Antibody Fv mutations against a bacterial acyl carrier protein

The surface the antibody covered on this bacterial acyl carrier protein took in the start of the first helix, the acidic end of a later helix with the loop after it, and the C-terminus. The structures and outcomes described here were all model predictions, and experiments might show something different.

Target sequence: MNDNEVIALIKEALDEVAPGKSAEVTLANMDMKIRDLAIDSVVTMEMVGVIEERLNTTFPDEDLAQVSKLSDLAKLIRSAS

Starting Fv: VH: QVQLVQSGAEVKKPGSSVKVSCKASGGTLRLGVLSWVRQAPGQGLEWMGWIKQVAGKTNYAQKFQGRVIITADESSNTAYMELNSLKSEDTAVYYCAKHKLLRDGGRSGGRVNVFDIWGQGTMVTVSS VL: DIVLTQTPLSLPVSLGDQASISCRSSQSLVDSKGNTLLHWYLQKPGQSPKLLIYKVSNRFSGVPDRFSGSGSGTDFTLKISRVEAEDLGVYFCSQIDSSNRATFGAGTKLELK

Predicted structure:
Amino acid sequence: MNDNEVIALIKEALDEVAPGKSAEVTLANMDMKIRDLAIDSVVTMEMVGVIEERLNTTFPDEDLAQVSKLSDLAKLIRSAS
Amino acid sequence: QVQLVQSGAEVKKPGSSVKVSCKASGGTLRLGVLSWVRQAPGQGLEWMGWIKQVAGKTNYAQKFQGRVIITADESSNTAYMELNSLKSEDTAVYYCAKHKLLRDGGRSGGRVNVFDIWGQGTMVTVSS
Amino acid sequence: DIVLTQTPLSLPVSLGDQASISCRSSQSLVDSKGNTLLHWYLQKPGQSPKLLIYKVSNRFSGVPDRFSGSGSGTDFTLKISRVEAEDLGVYFCSQIDSSNRATFGAGTKLELK
């Protein structure tokens, strides 16, 4: 997946679980920490769940534990896709 | 909701090849997993293989390894299954089937992989 | 390789009967997170298979309450409390593993006496 596709997927997942937050996700701010989206851990895991459904995959818990920035999530998406 | 429409029935001679198409509408085949499953007349279902289009990966059942080629074309949103060196025992209805990852709770602990959407099937008859 | 063995292969019924279909797995279908990955499909005459029950006992969307699944380990059962004409067809148990590879039972044909 290219950068634009990964971002589109993350934005789609955010729109589903936290409407209004997806505008903050851009190519220019991929070093942004996910917690700075001001969504709690339950909503964050729901967002991950939507991504997993779209990719028909399950991310290992140890890999998810290493995700802090949007760029970390993008890397995980690429490696699992 | 995604719908899968397959190409029409085919009659083939032994030793030839067949290529069956599976076109999706209402969603994309690019993300996720698509399988091919066949059913000989009066028989059960037999999984042949899958494709992950984005990953560029395929996985084939050992029985079909070397004879089956599963491909996809993103621009037409269509997957293909080609079966080579046809024999009379390859006479079957061939289905494409889309995988779905079901969750039965708010967290990832209850996720399971199923086939939720099937094509209508394509009858392939191999006779001399 | 996982083998799913269904019994009976043919099940003649009258409408309104209770029906029971067995599926046995050659090995445990429990994944590393404790999920039991046994599913049921119905193929009505002239139609494609459709998902009926997933993960042993969960009815898929739109599946009537008269369908129930149970079992554990390697032994599983699908029950229909009151058979209706629309329930006739072939029932398959199935599993899809962590590599997305699938297997199916041979099927049980539910048909009128």

Binder residues are marked HC (heavy chain) or LC (light chain), unmarked residues belong to the target, and numbering is sequential along each chain, without an antibody scheme. At the start, HC L31 and HC V54 lay against M1, HC V33 rested on N56, and HC R30, HC R103 and HC R111 formed salt bridges with E5, E53 and E52, respectively. Each trial was built on and compared with the incumbent, the best design so far.

Trial 1 made LC N100M in CDR-L3, where the asparagine only grazed N56. After this mutation, the binder was predicted to hold the target more loosely than the incumbent did. No reliable pose emerged. Methionine may have been a poor neighbour for a polar side chain, though so faint a contact explained little.

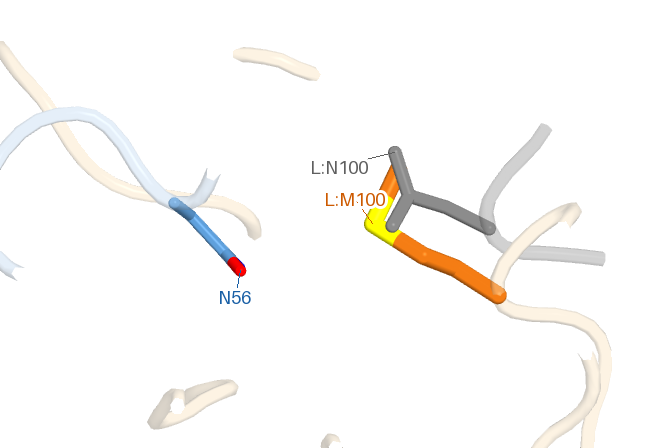
LC N100M beside N56, with the old side chain gray, the new one orange and target residues blue. Each close-up shows one of several predicted models, with close polar atoms joined by dashes; the description keeps to bonds found in a majority of the models.

Trial 2 combined HC A55D in CDR-H2, where alanine brushed S81, with HC L101T in CDR-H3, where leucine leaned on E53. The variant's predicted binding was weaker than the incumbent's, and its placement was uncertain. Aspartate may have been repelled by the target's C-terminal carboxylate, or the shorter threonine may have covered less of E53.

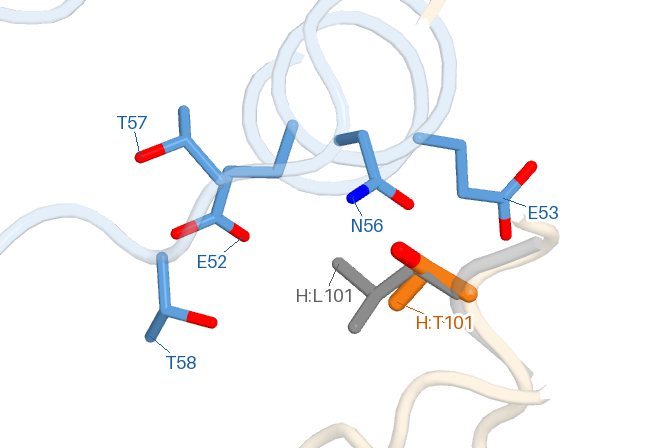
HC L101T laid onto the earlier design's pose, near E52, E53, N56, T57 and T58.

Trial 3 paired HC N113T with LC N100S, replacing two asparagines at the fringe of N56. This binder was computed to bind more weakly than the incumbent. It had no dependable pose. Both replacements stayed polar, but perhaps lacked the reach of an amide side chain.

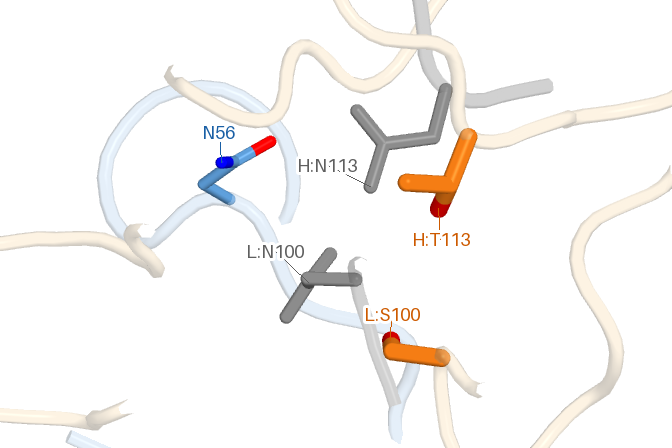
HC N113T and LC N100S around N56.

Trial 4 made HC V54D and HC S108A. The valine had rested against M1 and S81, while the serine had no lasting contact. With these mutations, the modelled hold was looser than the incumbent's, and the complex could not be placed with confidence. A carboxylate beside methionine on an acidic protein was the likelier cause, although it was not tested alone.

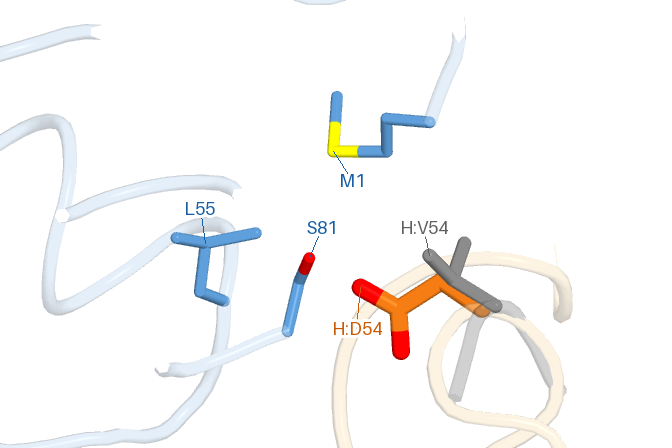
HC V54D laid onto the earlier design's pose, near M1, L55 and S81.

Trial 5 joined HC L31V with HC R103P. The leucine had touched M1 and R54, and the arginine had lain along E53 and formed a salt bridge with it. Predicted binding was weaker than that of the incumbent, with no clear binding geometry. Valine offered less nonpolar surface, while proline removed a charge and constrained CDR-H3, and either could have been responsible.

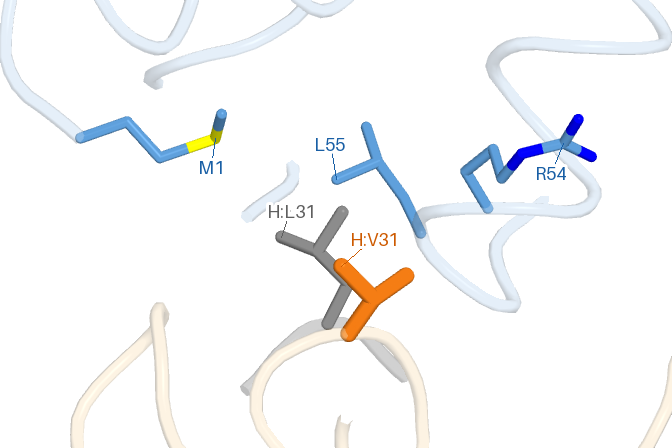
HC L31V laid onto the earlier design's pose, near M1, R54 and L55.

Trial 6 made HC H99L in CDR-H3, where histidine had only marginal contact with N56. This binder was predicted to bind far more strongly than the incumbent, and replaced it. The backbone of HC L99 now hydrogen-bonded to N56, as did that of HC V33, and HC N113 bonded to both the side chain and backbone of N56. Since leucine's side chain cannot form hydrogen bonds, it probably acted indirectly, letting the loops settle around the target's asparagine.

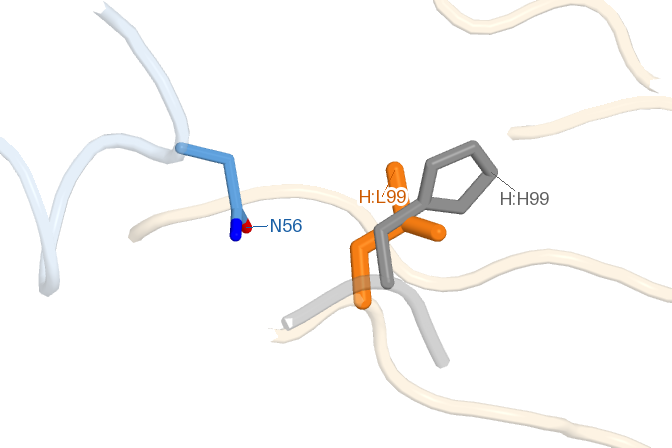
HC H99L next to N56.

Trial 7 combined HC G32H with HC R103S. The glycine had shared a backbone-to-backbone hydrogen bond with R54, and the arginine now lay over G49 and E53, with salt bridges to E46 and E53. After these mutations, the predicted hold was far looser than the incumbent's. The model found no convincing pose. Histidine may have crowded a close backbone approach, and serine could not replace arginine's charge or reach.

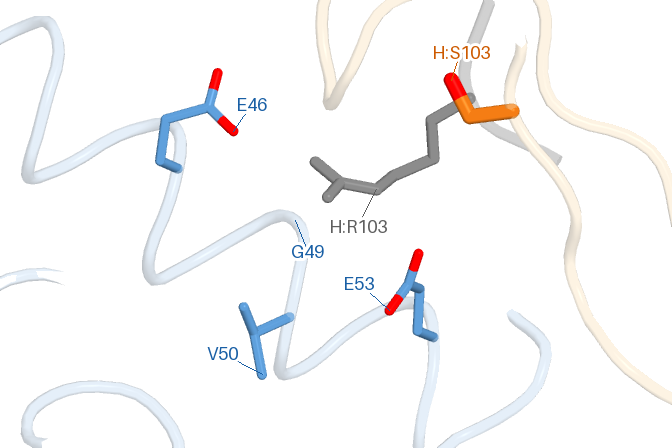
HC R103S with E46, G49, V50 and E53.

Trial 8 made HC L31W and HC N113Y. The leucine had sat against R54, and the asparagine had hydrogen-bonded to the side chain and backbone of N56. The variant's computed binding was far weaker than the incumbent's, and its pose was unresolved. Tyrosine was unlikely to reproduce the amide's bonds, but with two large rings added together, neither could be singled out.

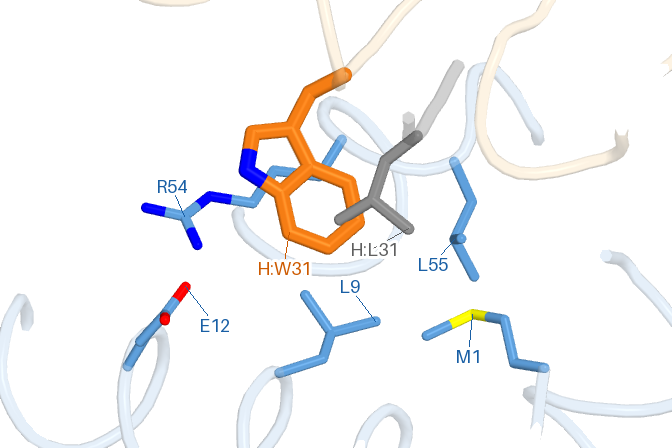
HC L31W with M1, L9, E12, R54 and L55.

Trial 9 made HC V33P in CDR-H1, where valine touched N56 and bonded to it through the backbone. This binder was expected to bind far more weakly than the incumbent. No trustworthy pose was obtained. Proline has no backbone NH to donate and restricts loop shape, either of which may have mattered in this particular design.

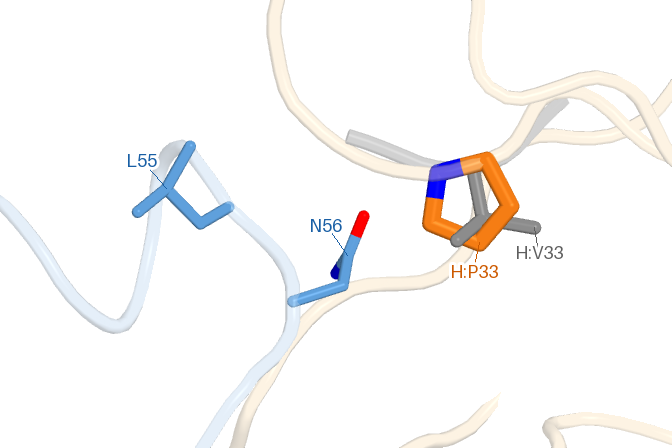
HC V33P laid onto the earlier design's pose, near L55 and N56.

Trial 10 paired HC L99G with LC N100D. The leucine's backbone had bonded to N56, which the asparagine just skimmed. The modelled hold became far looser than the incumbent's, leaving the placement in doubt. Glycine could in principle keep a backbone bond, but may have left the loop unsupported, while aspartate brought negative charge toward an acidic target.

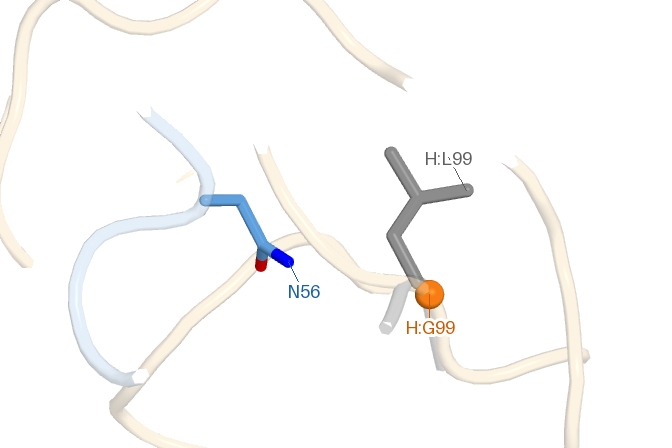
HC L99G laid onto the earlier design's pose, beside N56.

Trial 11 made HC V33S, replacing the valine that lay against N56 and bonded to it through the backbone. Predicted binding was weaker than the incumbent's. Serine kept the bond but lost the packing, and new contacts from HC L101 to T58 and from LC N100 to the N56 backbone did not compensate. This suggested that nonpolar contact with N56 mattered in its own right.

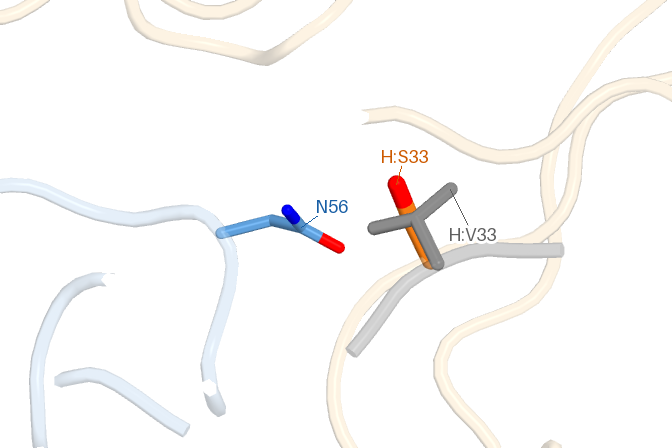
HC V33S beside N56.

Trial 12 combined HC L31W, where leucine touched R54, with HC A55T, where alanine grazed S81. This binder was predicted to bind more strongly than the incumbent, and both mutations were carried forward. Tryptophan spread across M1, E5, A8, L9, E12 and R54 and hydrogen-bonded to E12, while threonine met M1 and S81. HC K52 and LC N100 gained bonds to the backbones of A80 and N56, respectively, and HC V54 reached E5, although HC R30 lost its salt bridge there.

Broader coverage of the first helix probably helped, but the credit could not be divided between the mutations. Tryptophan's fit here also pointed to HC N113Y as the likelier problem in trial 8.

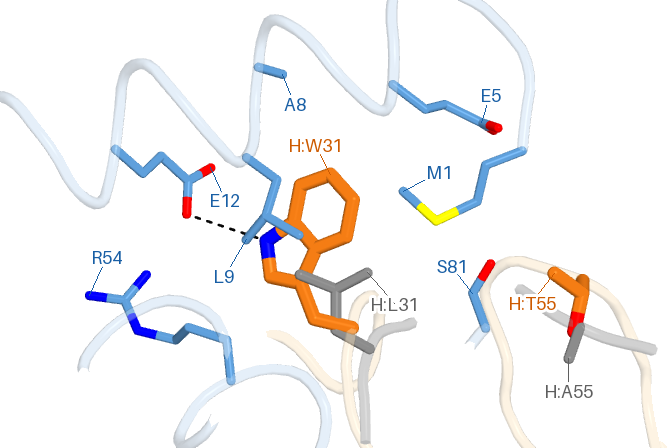
HC L31W and HC A55T with M1, E5, A8, L9, E12, R54 and S81.

Trial 13 made HC W31F and HC G32H. The tryptophan had covered the patch from M1 to E12 along with R54, and the glycine had bonded to the R54 backbone. With these mutations, the computed hold was far looser than the incumbent's, and no pose could be trusted. HC G32H had now featured in two large losses, hinting that there was little room for a side chain there.

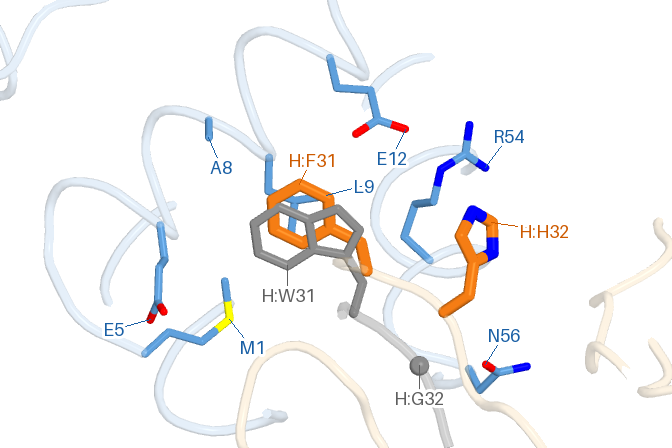
HC W31F and HC G32H with M1, E5, A8, L9, E12, R54 and N56.

Trial 14 made HC W31F alone, at the tryptophan that covered the first helix and bonded to E12. Its predicted binding was on par with that of the incumbent, which was retained. Phenylalanine kept M1, E5, L9 and R54 but gave up A8 and E12. An aromatic face therefore seemed sufficient without the hydrogen bond, implicating HC G32H in trial 13.

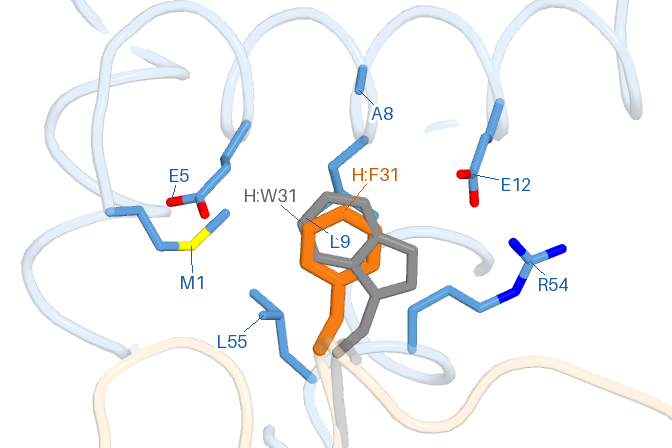
HC W31F with M1, E5, A8, L9, E12, R54 and L55.

Trial 15 paired HC W31F, at the same helix-covering tryptophan, with HC V54F, where valine touched M1 and E5. This binder was modelled to bind far more weakly than the incumbent. HC F54 still met M1 and E5, while HC F31 retained only M1, L9 and R54. Given trial 14, HC V54F was the probable cause, perhaps because two rings competed for space near M1, though the contacts hardly explained so large a drop.

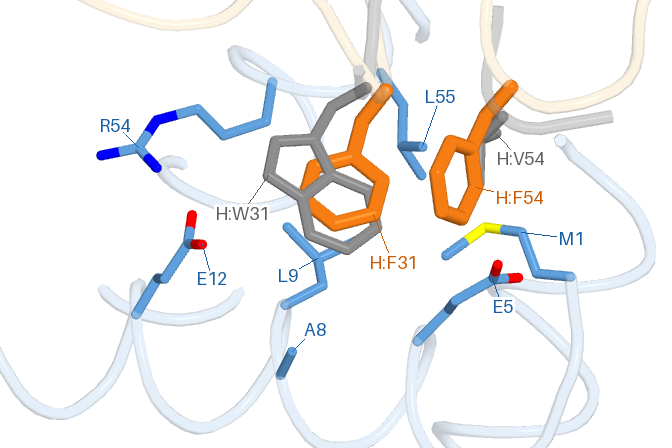
HC W31F and HC V54F with M1, E5, A8, L9, E12, R54 and L55.

Trial 16 combined HC V33P with LC A102G. The valine had touched N56 and bonded to it through the backbone, while the alanine had no persistent target contact. After these mutations, the binder was predicted to hold the target more tightly than the incumbent did, and took its place. Proline stayed against N56 without the bond, and glycine made no steady contact either. The contacts did not explain the reversal from trial 9. LC A102G, the mutations from trial 12, or both may have helped the loops accommodate proline.

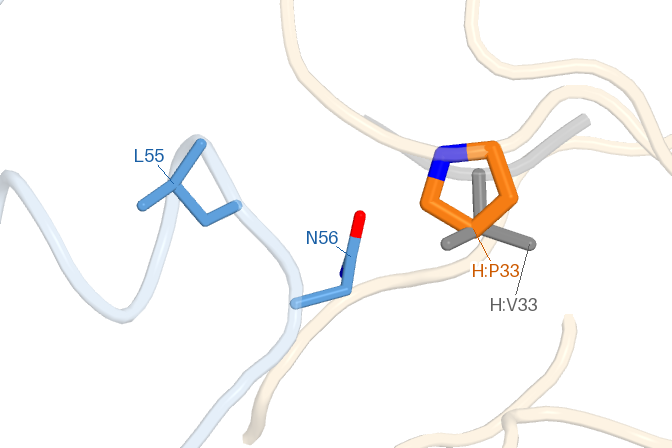
HC V33P with L55 and N56.

Trial 17 made HC P33G, removing the ring that rested on N56. The variant's predicted binding was far weaker than the incumbent's, and it lacked a reliable pose. Glycine restored a backbone NH but offered no side chain and more flexibility. As with serine, lost packing against N56 was a plausible reason.

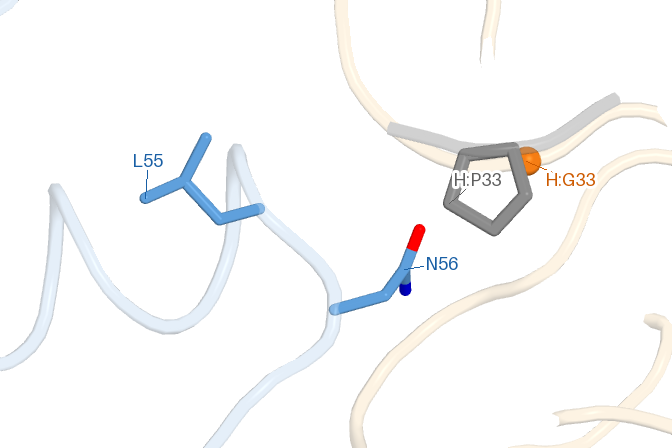
HC P33G laid onto the earlier design's pose, near L55 and N56.

The best design overall was that of trial 16, carrying HC L31W, HC V33P, HC A55T, HC H99L and LC A102G. Its interface was modelled with confidence, and it was predicted to bind far more strongly than the starting Fv.

Final Fv: VH: QVQLVQSGAEVKKPGSSVKVSCKASGGTLRWGPLSWVRQAPGQGLEWMGWIKQVTGKTNYAQKFQGRVIITADESSNTAYMELNSLKSEDTAVYYCAKLKLLRDGGRSGGRVNVFDIWGQGTMVTVSS VL: DIVLTQTPLSLPVSLGDQASISCRSSQSLVDSKGNTLLHWYLQKPGQSPKLLIYKVSNRFSGVPDRFSGSGSGTDFTLKISRVEAEDLGVYFCSQIDSSNRGTFGAGTKLELK

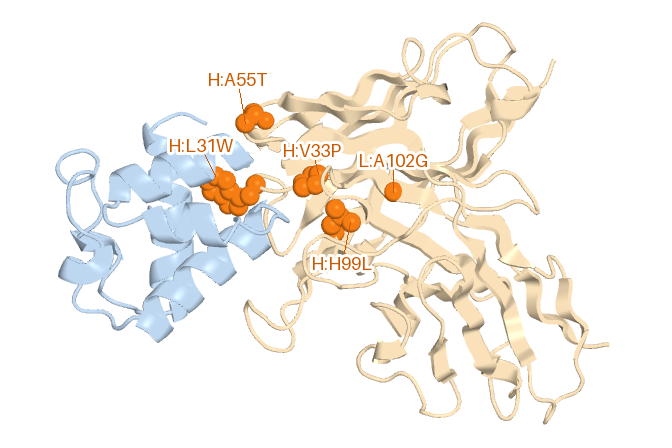
The final complex, with the target pale blue, the binder pale orange and side chains that differ from the start as orange spheres.

The predictions favored a binder that enclosed N56, with leucine at HC 99, hydrogen-bonding asparagines at HC 113 and LC 100, and a compact nonpolar residue at HC 33. Valine served at HC 33, whereas proline appeared in an improvement only alongside other mutations. Over the first helix and R54, they favored an aromatic residue at HC 31 next to glycine at HC 32, with modestly sized, uncharged residues at HC 54 and HC 55 facing M1 and S81.

The acidic patch was met by positive charge: HC R103 paired with E46 and E53, HC R107 with E52 and D61, and HC R111 with E52, while HC L101 lay against E52 and E53. None of these was tested alone. The predictions argued against bulk at HC 32 or HC 54 and against serine or glycine at HC 33. On the evidence of paired mutations only, they also disfavored replacing HC N113 or HC R103, or bringing aspartate near this already acidic surface.